Scientist: The target is a bacterial HK97 gp10 family phage protein: MAKKVVSSFLEVKNLIEKNVRSGMDAARDEVKPTFEDNVTEYYSVGNPVIYDRTGTLLESPNTTPVSGGGNHFEFKVEMQDSISYHTGTYTGAQVIDATEQGHSGTLGKHGYFAKTEAEIPEIVDRNMSKYLK

The starting minibinder is: SSEEAKKRAERLLKESEEKAKNNPDIKMLTFFDQGGNALVVRLIERKSPGTIVITALIAKLLGN

Predicted starting complex, target first:
């Protein structure tokens, strides 16, 4: 009994760490396409009546792989602000801000990053729960 | 013991809730009780206008 409890404790610890990593991986794998879909929805309104048909904004979303180990795991969801949009006037950061805020008509699905942020808690909770109970 | 793990879990949860209450860039904290052996705390933090960090922390069962 006592020997098995000690071995089982270490084994339980390792299983918990593995399951947390798996839950984080699953959450990240669902967040990534969700985020990309929200950015794609920006283009679904006002269908390219303006010159930017390159989809350069679609290259901006980045969802990092899960990193860490032991008792700490993380991933990031970000808009890459270093991408050139070749607008001649605006930086990548300025393009991202303008599209997120819905400048000049608001017909795009503005707030795509804020929408993603609002969806992440449920995605994480659901995916982590699959592996932790 | 299970009771020690629950005390640590409650303490970590309380600390995480206070962190989130005092920082509007932290969106959510969630408590898990893994059979009383570990606490997994999830932090979702807006680091900047275009960056969110999602973090899972595991309370250590070995009193550390």
């Amino acid at each position: 009994m006592a020997k098995k409890v000690v071995s089982s404790f270490l084994e339980v610890k390792n299983l918990i760490e593995k399951n947390v990593r798996s839950g984080m991986d699953a959450a990240r794998d669902e967040v990534k396409p969700t985020f990309e879909d929200n950015v794609t929805e920006y283009y679904s309104v006002g269908n390219p009546v303006i010159y930017d048909r390159t989809g350069t904004l679609l290259e901006s979303p980045n969802t990092t792989p899960v990193s860490g180990g032991g008792n700490h795991f993380e991933f990031k969801v970000e808009m890459q602000d270093s991408i050139s949009y070749h607008t001649g006037t605006y930086t990548g950061a300025q393009v991202i801000d303008a599209t997120e805020q819905g400048h000049s008509g608001t017909l795009g699905k503005h707030g795509y990053f804020a929408k993603t942020e609002a969806e992440i808690p449920e995605i994480v909770d659901r995916n982590m729960s699959k592996y932790l109970k | 013991s299970s009771e020690e793990a629950k005390k640590r879990a409650e303490r970590l949860l309380k600390e995480s809730e206070e962190k989130a209450k005092n920082n509007p860039d932290i969106k959510m904290l969630t408590f898990f009780d893994q059979g009383g052996n570990a606490l997994v705390v999830r932090l979702i933090e807006r680091k900047s206008p275009g960056t969110i960090v999602i973090t899972a922390l595991i309370a250590k069962l070995l009193g550390n």

Where does it sit?

Colleague: Its third strand pairs with the target's backbone from N71 to M79, while side chains from its second and third strands cover helical residues, including the target's I16, V20, M24 and I120. All structures and outcomes here are computed predictions, untested by experiment.

Scientist: Each step is compared with the best design so far, the parent sequence. What does the binder substitution L62D do?

Colleague: The modelled interaction is about the same, so the parent stays. This loop leucine rests against the target's F9, which aspartate only grazes. Binder K60 gains a salt bridge to target E17, perhaps compensating.

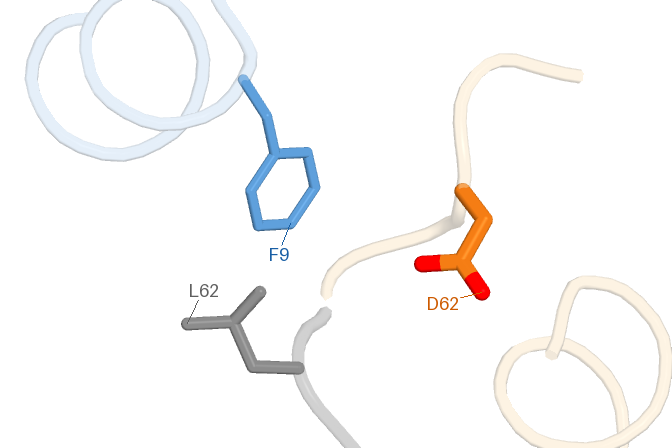
L62D beside target F9, with the old side chain gray, the new one orange and target residues blue. Only one of the repeated predictions is pictured each time, with dashes for its possible hydrogen bonds; the text goes by what most predictions agree on, which may be fewer bonds.

Scientist: And F32I+Q34S?

Colleague: The modelled interaction gets stronger, and both enter the parent sequence. The old residues hardly reach the target's L132 and K133. I32, on the first strand, makes no lasting contact, but loop residue S34 hydrogen-bonds to the backbone of both. That may secure the target's tail, though neither substitution is tested alone.

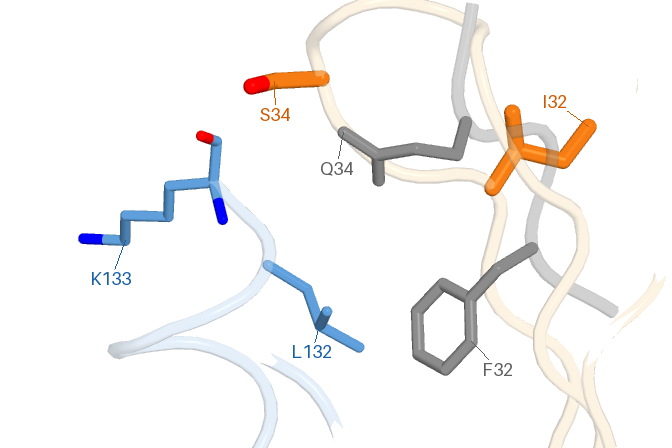
F32I+Q34S with target L132 and K133.

Scientist: What about I54Y?

Colleague: It weakens the modelled interaction. Isoleucine, in the third strand, nestles against the target's M24, F75 and I120. Tyrosine keeps the backbone bond to F75 but trades M24 for V124, and the binder shifts, suggesting that the ring fits poorly.

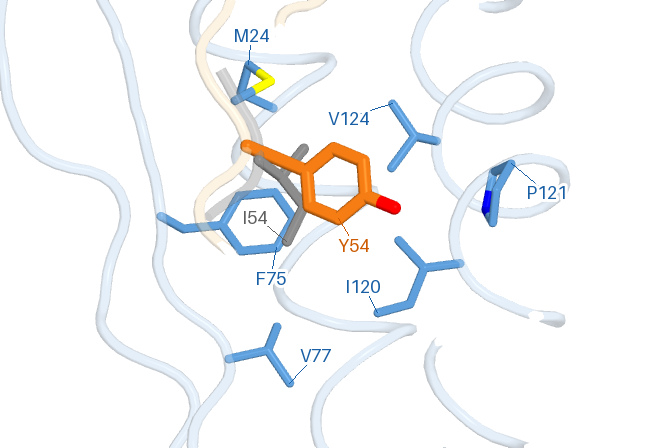
I54Y among target M24, F75, I120 and V124.

Scientist: How does T51V+L57Q fare?

Colleague: The predicted interaction gets weaker. Both lie on the third strand. Position 51 makes little contact either way, whereas glutamine gives up most of leucine's contact with target H72. That loss could matter, but the two effects can't be separated.

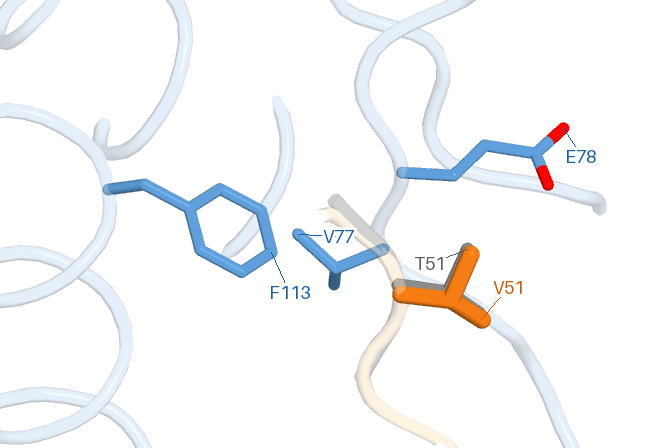
T51V near target V77, E78 and F113.

Scientist: What happens with G50F?

Colleague: Modelled strength hardly changes, and glycine stays. This loop position keeps its backbone bond to target M79, and the ring adds contacts with M79, I96, D97, E100 and F113. Binder S34 loses its hold on target K133, however, which may offset the added surface.

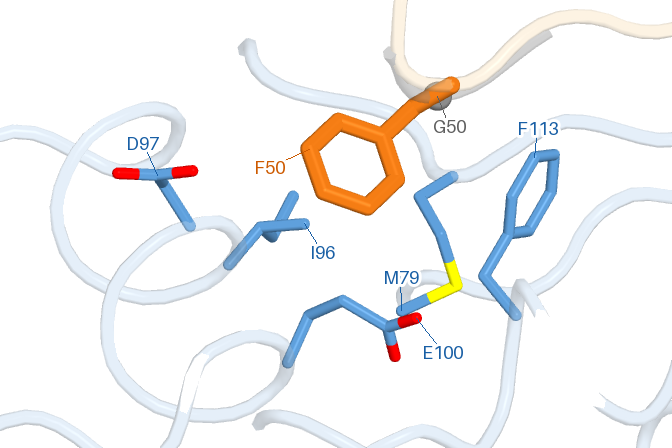
G50F with target M79, I96, D97, E100 and F113.

Scientist: And D33W?

Colleague: That gives a weaker modelled interaction. The loop aspartate lies against target L132, which tryptophan scarcely meets despite its size. Binder F31 also loses L132, and S34 its hydrogen bond to target K133, so the bulk may unsettle the loop.

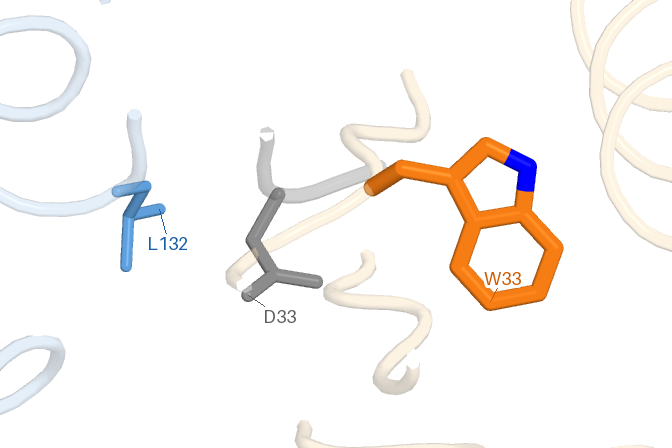
D33W beside target L132.

Scientist: What about S34W, next door?

Colleague: The modelled interaction weakens. Tryptophan reaches the target's L15 and I16 and still bonds to K133, but serine's backbone bond to L132 disappears. The extra hydrophobic contact apparently doesn't repay that loss.

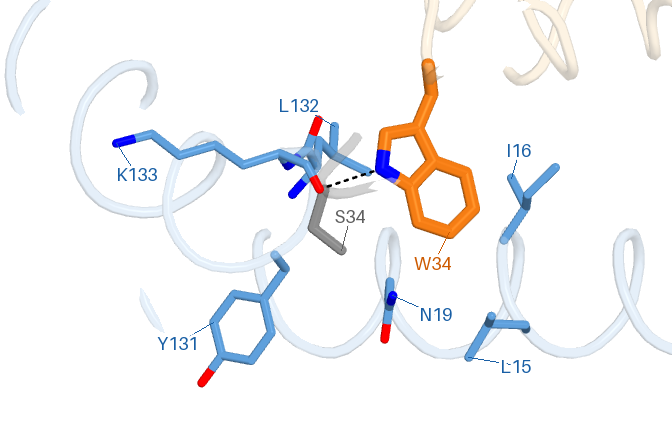
S34W with target L15, I16, L132 and K133.

Scientist: What does I52F do?

Colleague: It makes the predicted interaction weaker. Both residues pair with the target's V77 and touch F113 and E117, but only isoleucine contacts I120. Its branched shape probably suits this strand position better than a flat ring.

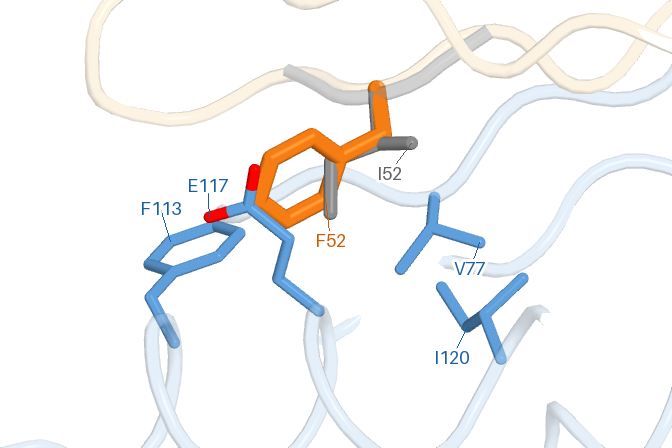
I52F among target V77, F113, E117 and I120.

Scientist: And I54F?

Colleague: The modelled interaction gets much weaker. Like tyrosine, phenylalanine exchanges target M24 for V124, and here binder I44 and I52 also lose target I120. Since both aromatics do worse, the likely trouble is the ring itself rather than tyrosine's hydroxyl.

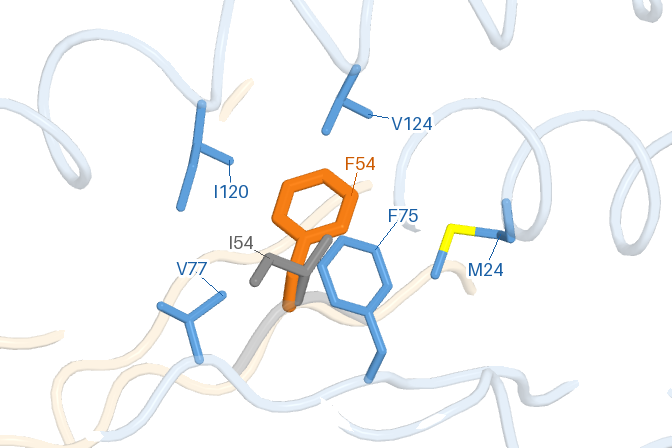
I54F among target M24, F75, I120 and V124.

Scientist: How about A56R?

Colleague: The interaction is predicted to weaken. Alanine tucks against target M24 while its backbone pairs with F73. With arginine, the binder sits differently, and this residue loses both contacts and meets target K76. A long, charged side chain presumably cannot occupy alanine's space.

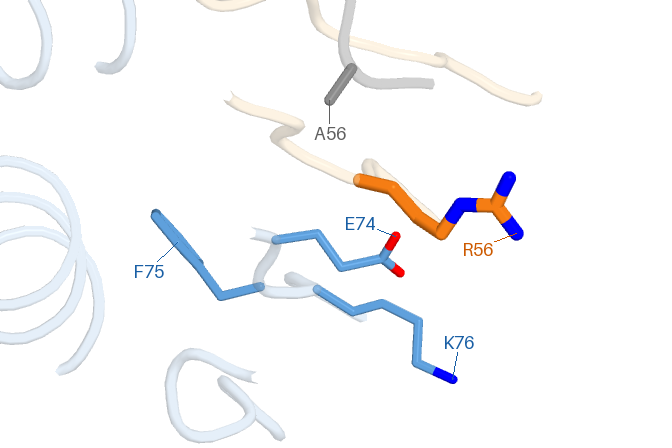
A56R with target E74, F75 and K76.

Scientist: What comes of D33E?

Colleague: A weaker modelled interaction. Glutamate preserves the charge but loses aspartate's contact with target L132, and binder F31 and S34 suffer the same losses as with tryptophan. This loop seems to need aspartate's shorter shape.

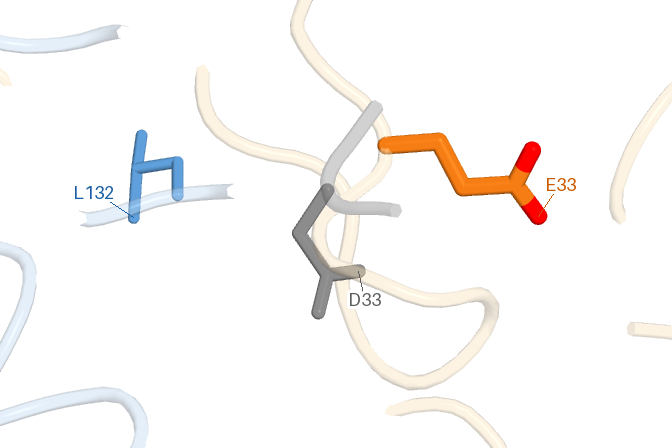
D33E near target L132.

Scientist: And L62F?

Colleague: The modelled interaction gets stronger, so F62 joins the parent sequence. In the parent for this step, leucine touches the target's V12 and K13. Phenylalanine keeps both and extends to I16, plausibly covering more of the helix's hydrophobic face. Leucine may contribute little, which would explain why aspartate is tolerated.

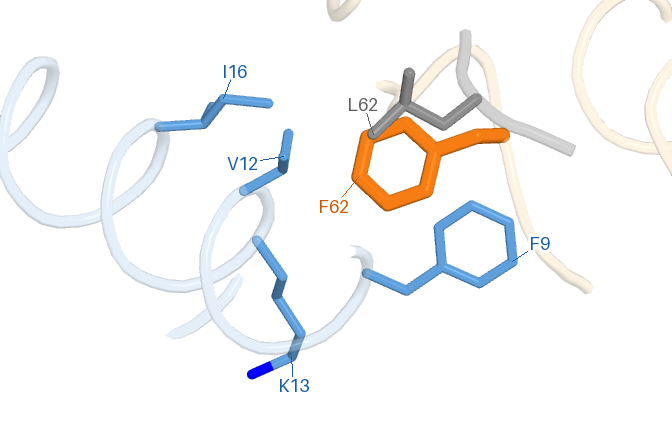
L62F against target F9, V12, K13 and I16.

Scientist: What about A56V?

Colleague: Predicted strength falls sharply. Valine retains the target's M24 and the bond to F73, and adds V20. Around it, though, binder V40 loses target V20, R42 loses M128, and I58 loses F73. The branched side chain may wedge its neighbours away.

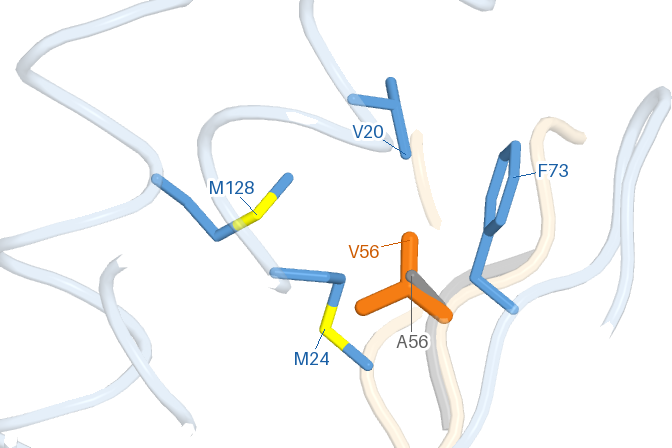
A56V among target V20, M24, F73 and M128.

Scientist: And A56T?

Colleague: The modelled interaction gets weaker. Threonine adds the target's V20 and M128 to alanine's contacts, while binder V40 loses V20 and R42 loses V124. All three larger residues do worse here, whatever their polarity, which points to limited room.

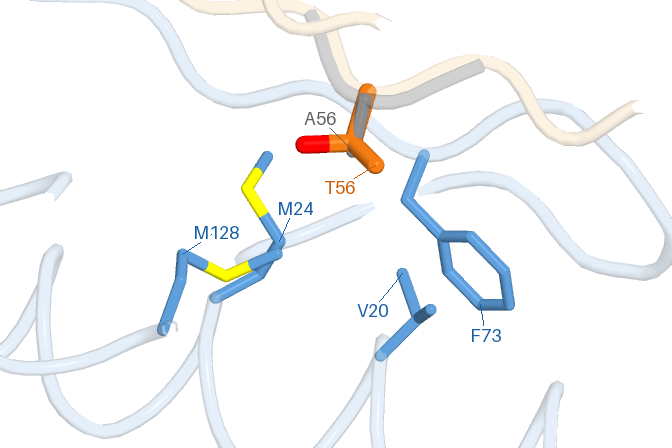
A56T among target V20, M24, F73 and M128.

Scientist: How does I44Y compare?

Colleague: It leaves the modelled interaction roughly level, and isoleucine stays. From the second strand, tyrosine keeps the target's I120 and P121 and adds V124. Binder R42 loses V124, so the ring may mostly redistribute contact.

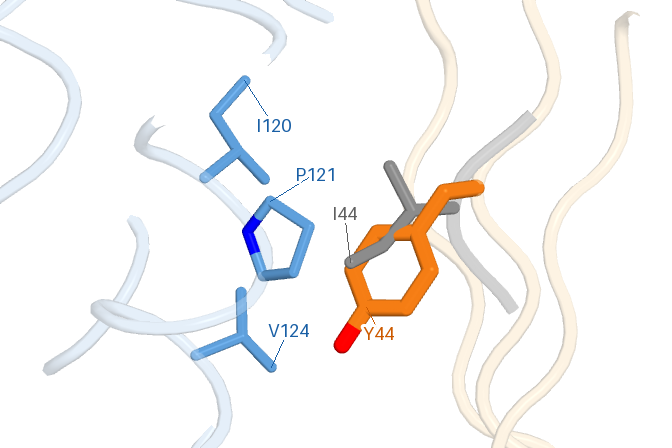
I44Y with target I120, P121 and V124.

Scientist: What does S34K do?

Colleague: It strengthens the modelled interaction and is carried forward. In the parent containing F62, serine only brushes target L132. Lysine restores the backbone bond there and lies along target K133. As both lysines are positive, loop positioning is a likelier explanation than attraction between their side chains.

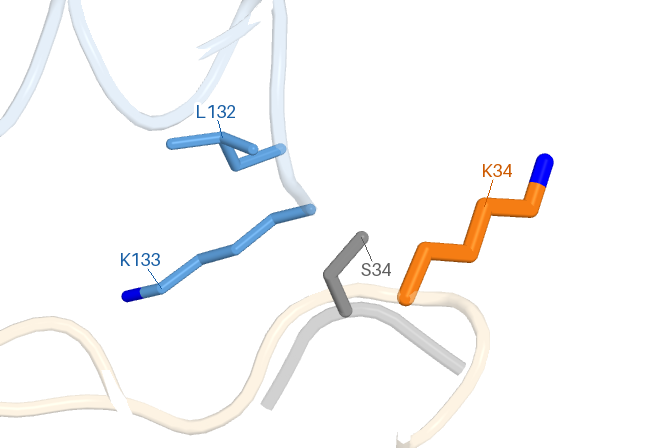
S34K beside target L132 and K133.

Scientist: And G50L+I58K?

Colleague: The modelled interaction becomes far weaker. Both positions keep their backbone bonds, and leucine adds contact with target D81. On the third strand, lysine abandons isoleucine's contacts with target I16 and V20, meeting E17 and hydrogen-bonding to N71. Losing that hydrophobic cover is a plausible cause, but neither substitution is isolated.

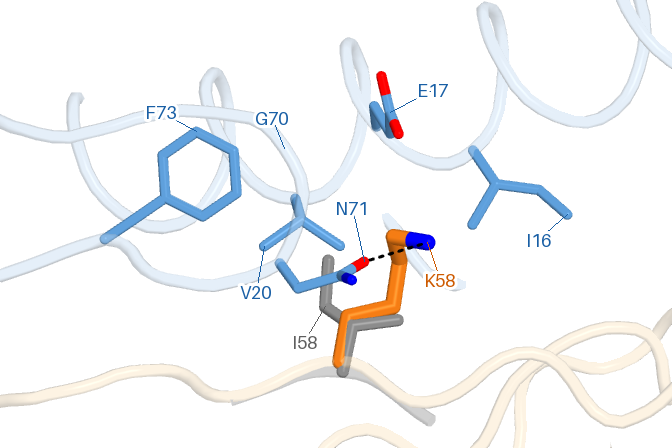
I58K with target I16, E17, V20 and N71.

Scientist: Which sequence ranks highest overall?

Colleague: The one carrying F32I+Q34K+L62F, whose modelled interaction is far stronger than the starting design's: SSEEAKKRAERLLKESEEKAKNNPDIKMLTFIDKGGNALVVRLIERKSPGTIVITALIAKLFGN

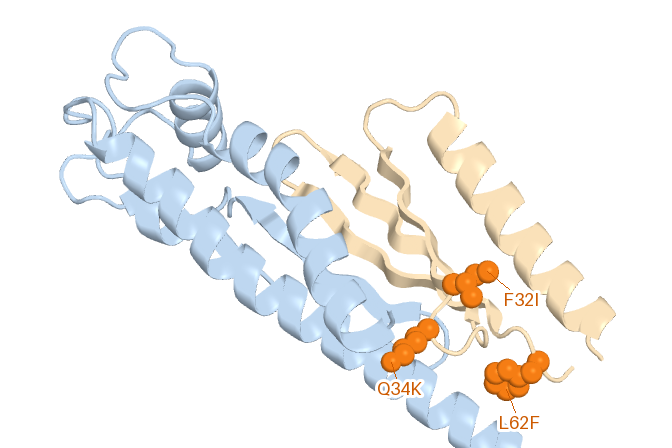
The final complex, with the target pale blue, the binder pale orange and the F32I+Q34K+L62F side chains as orange spheres.

Scientist: So what does this target want from a binder?

Colleague: The predictions favor a strand paired with the target's N71 to M79, presenting branched hydrophobic I52 and I54 toward target I120, a small A56 against M24, and probably a hydrophobic residue at 58 over I16 and V20. Around that core, binder R42, R46 and K60 form salt bridges with target D125, E117 and E17, respectively.

At the edges, they favor phenylalanine at 62 against the target's helix, and a loop with D33 and K34 holding the target's tail. They disfavor aromatics at binder positions 52 and 54, enlargement at 33 or 56, and tryptophan at 34. Rings at 44 and 50 are tolerated but bring no predicted gain, so an added contact has to be weighed against what the rest of the binder gives up.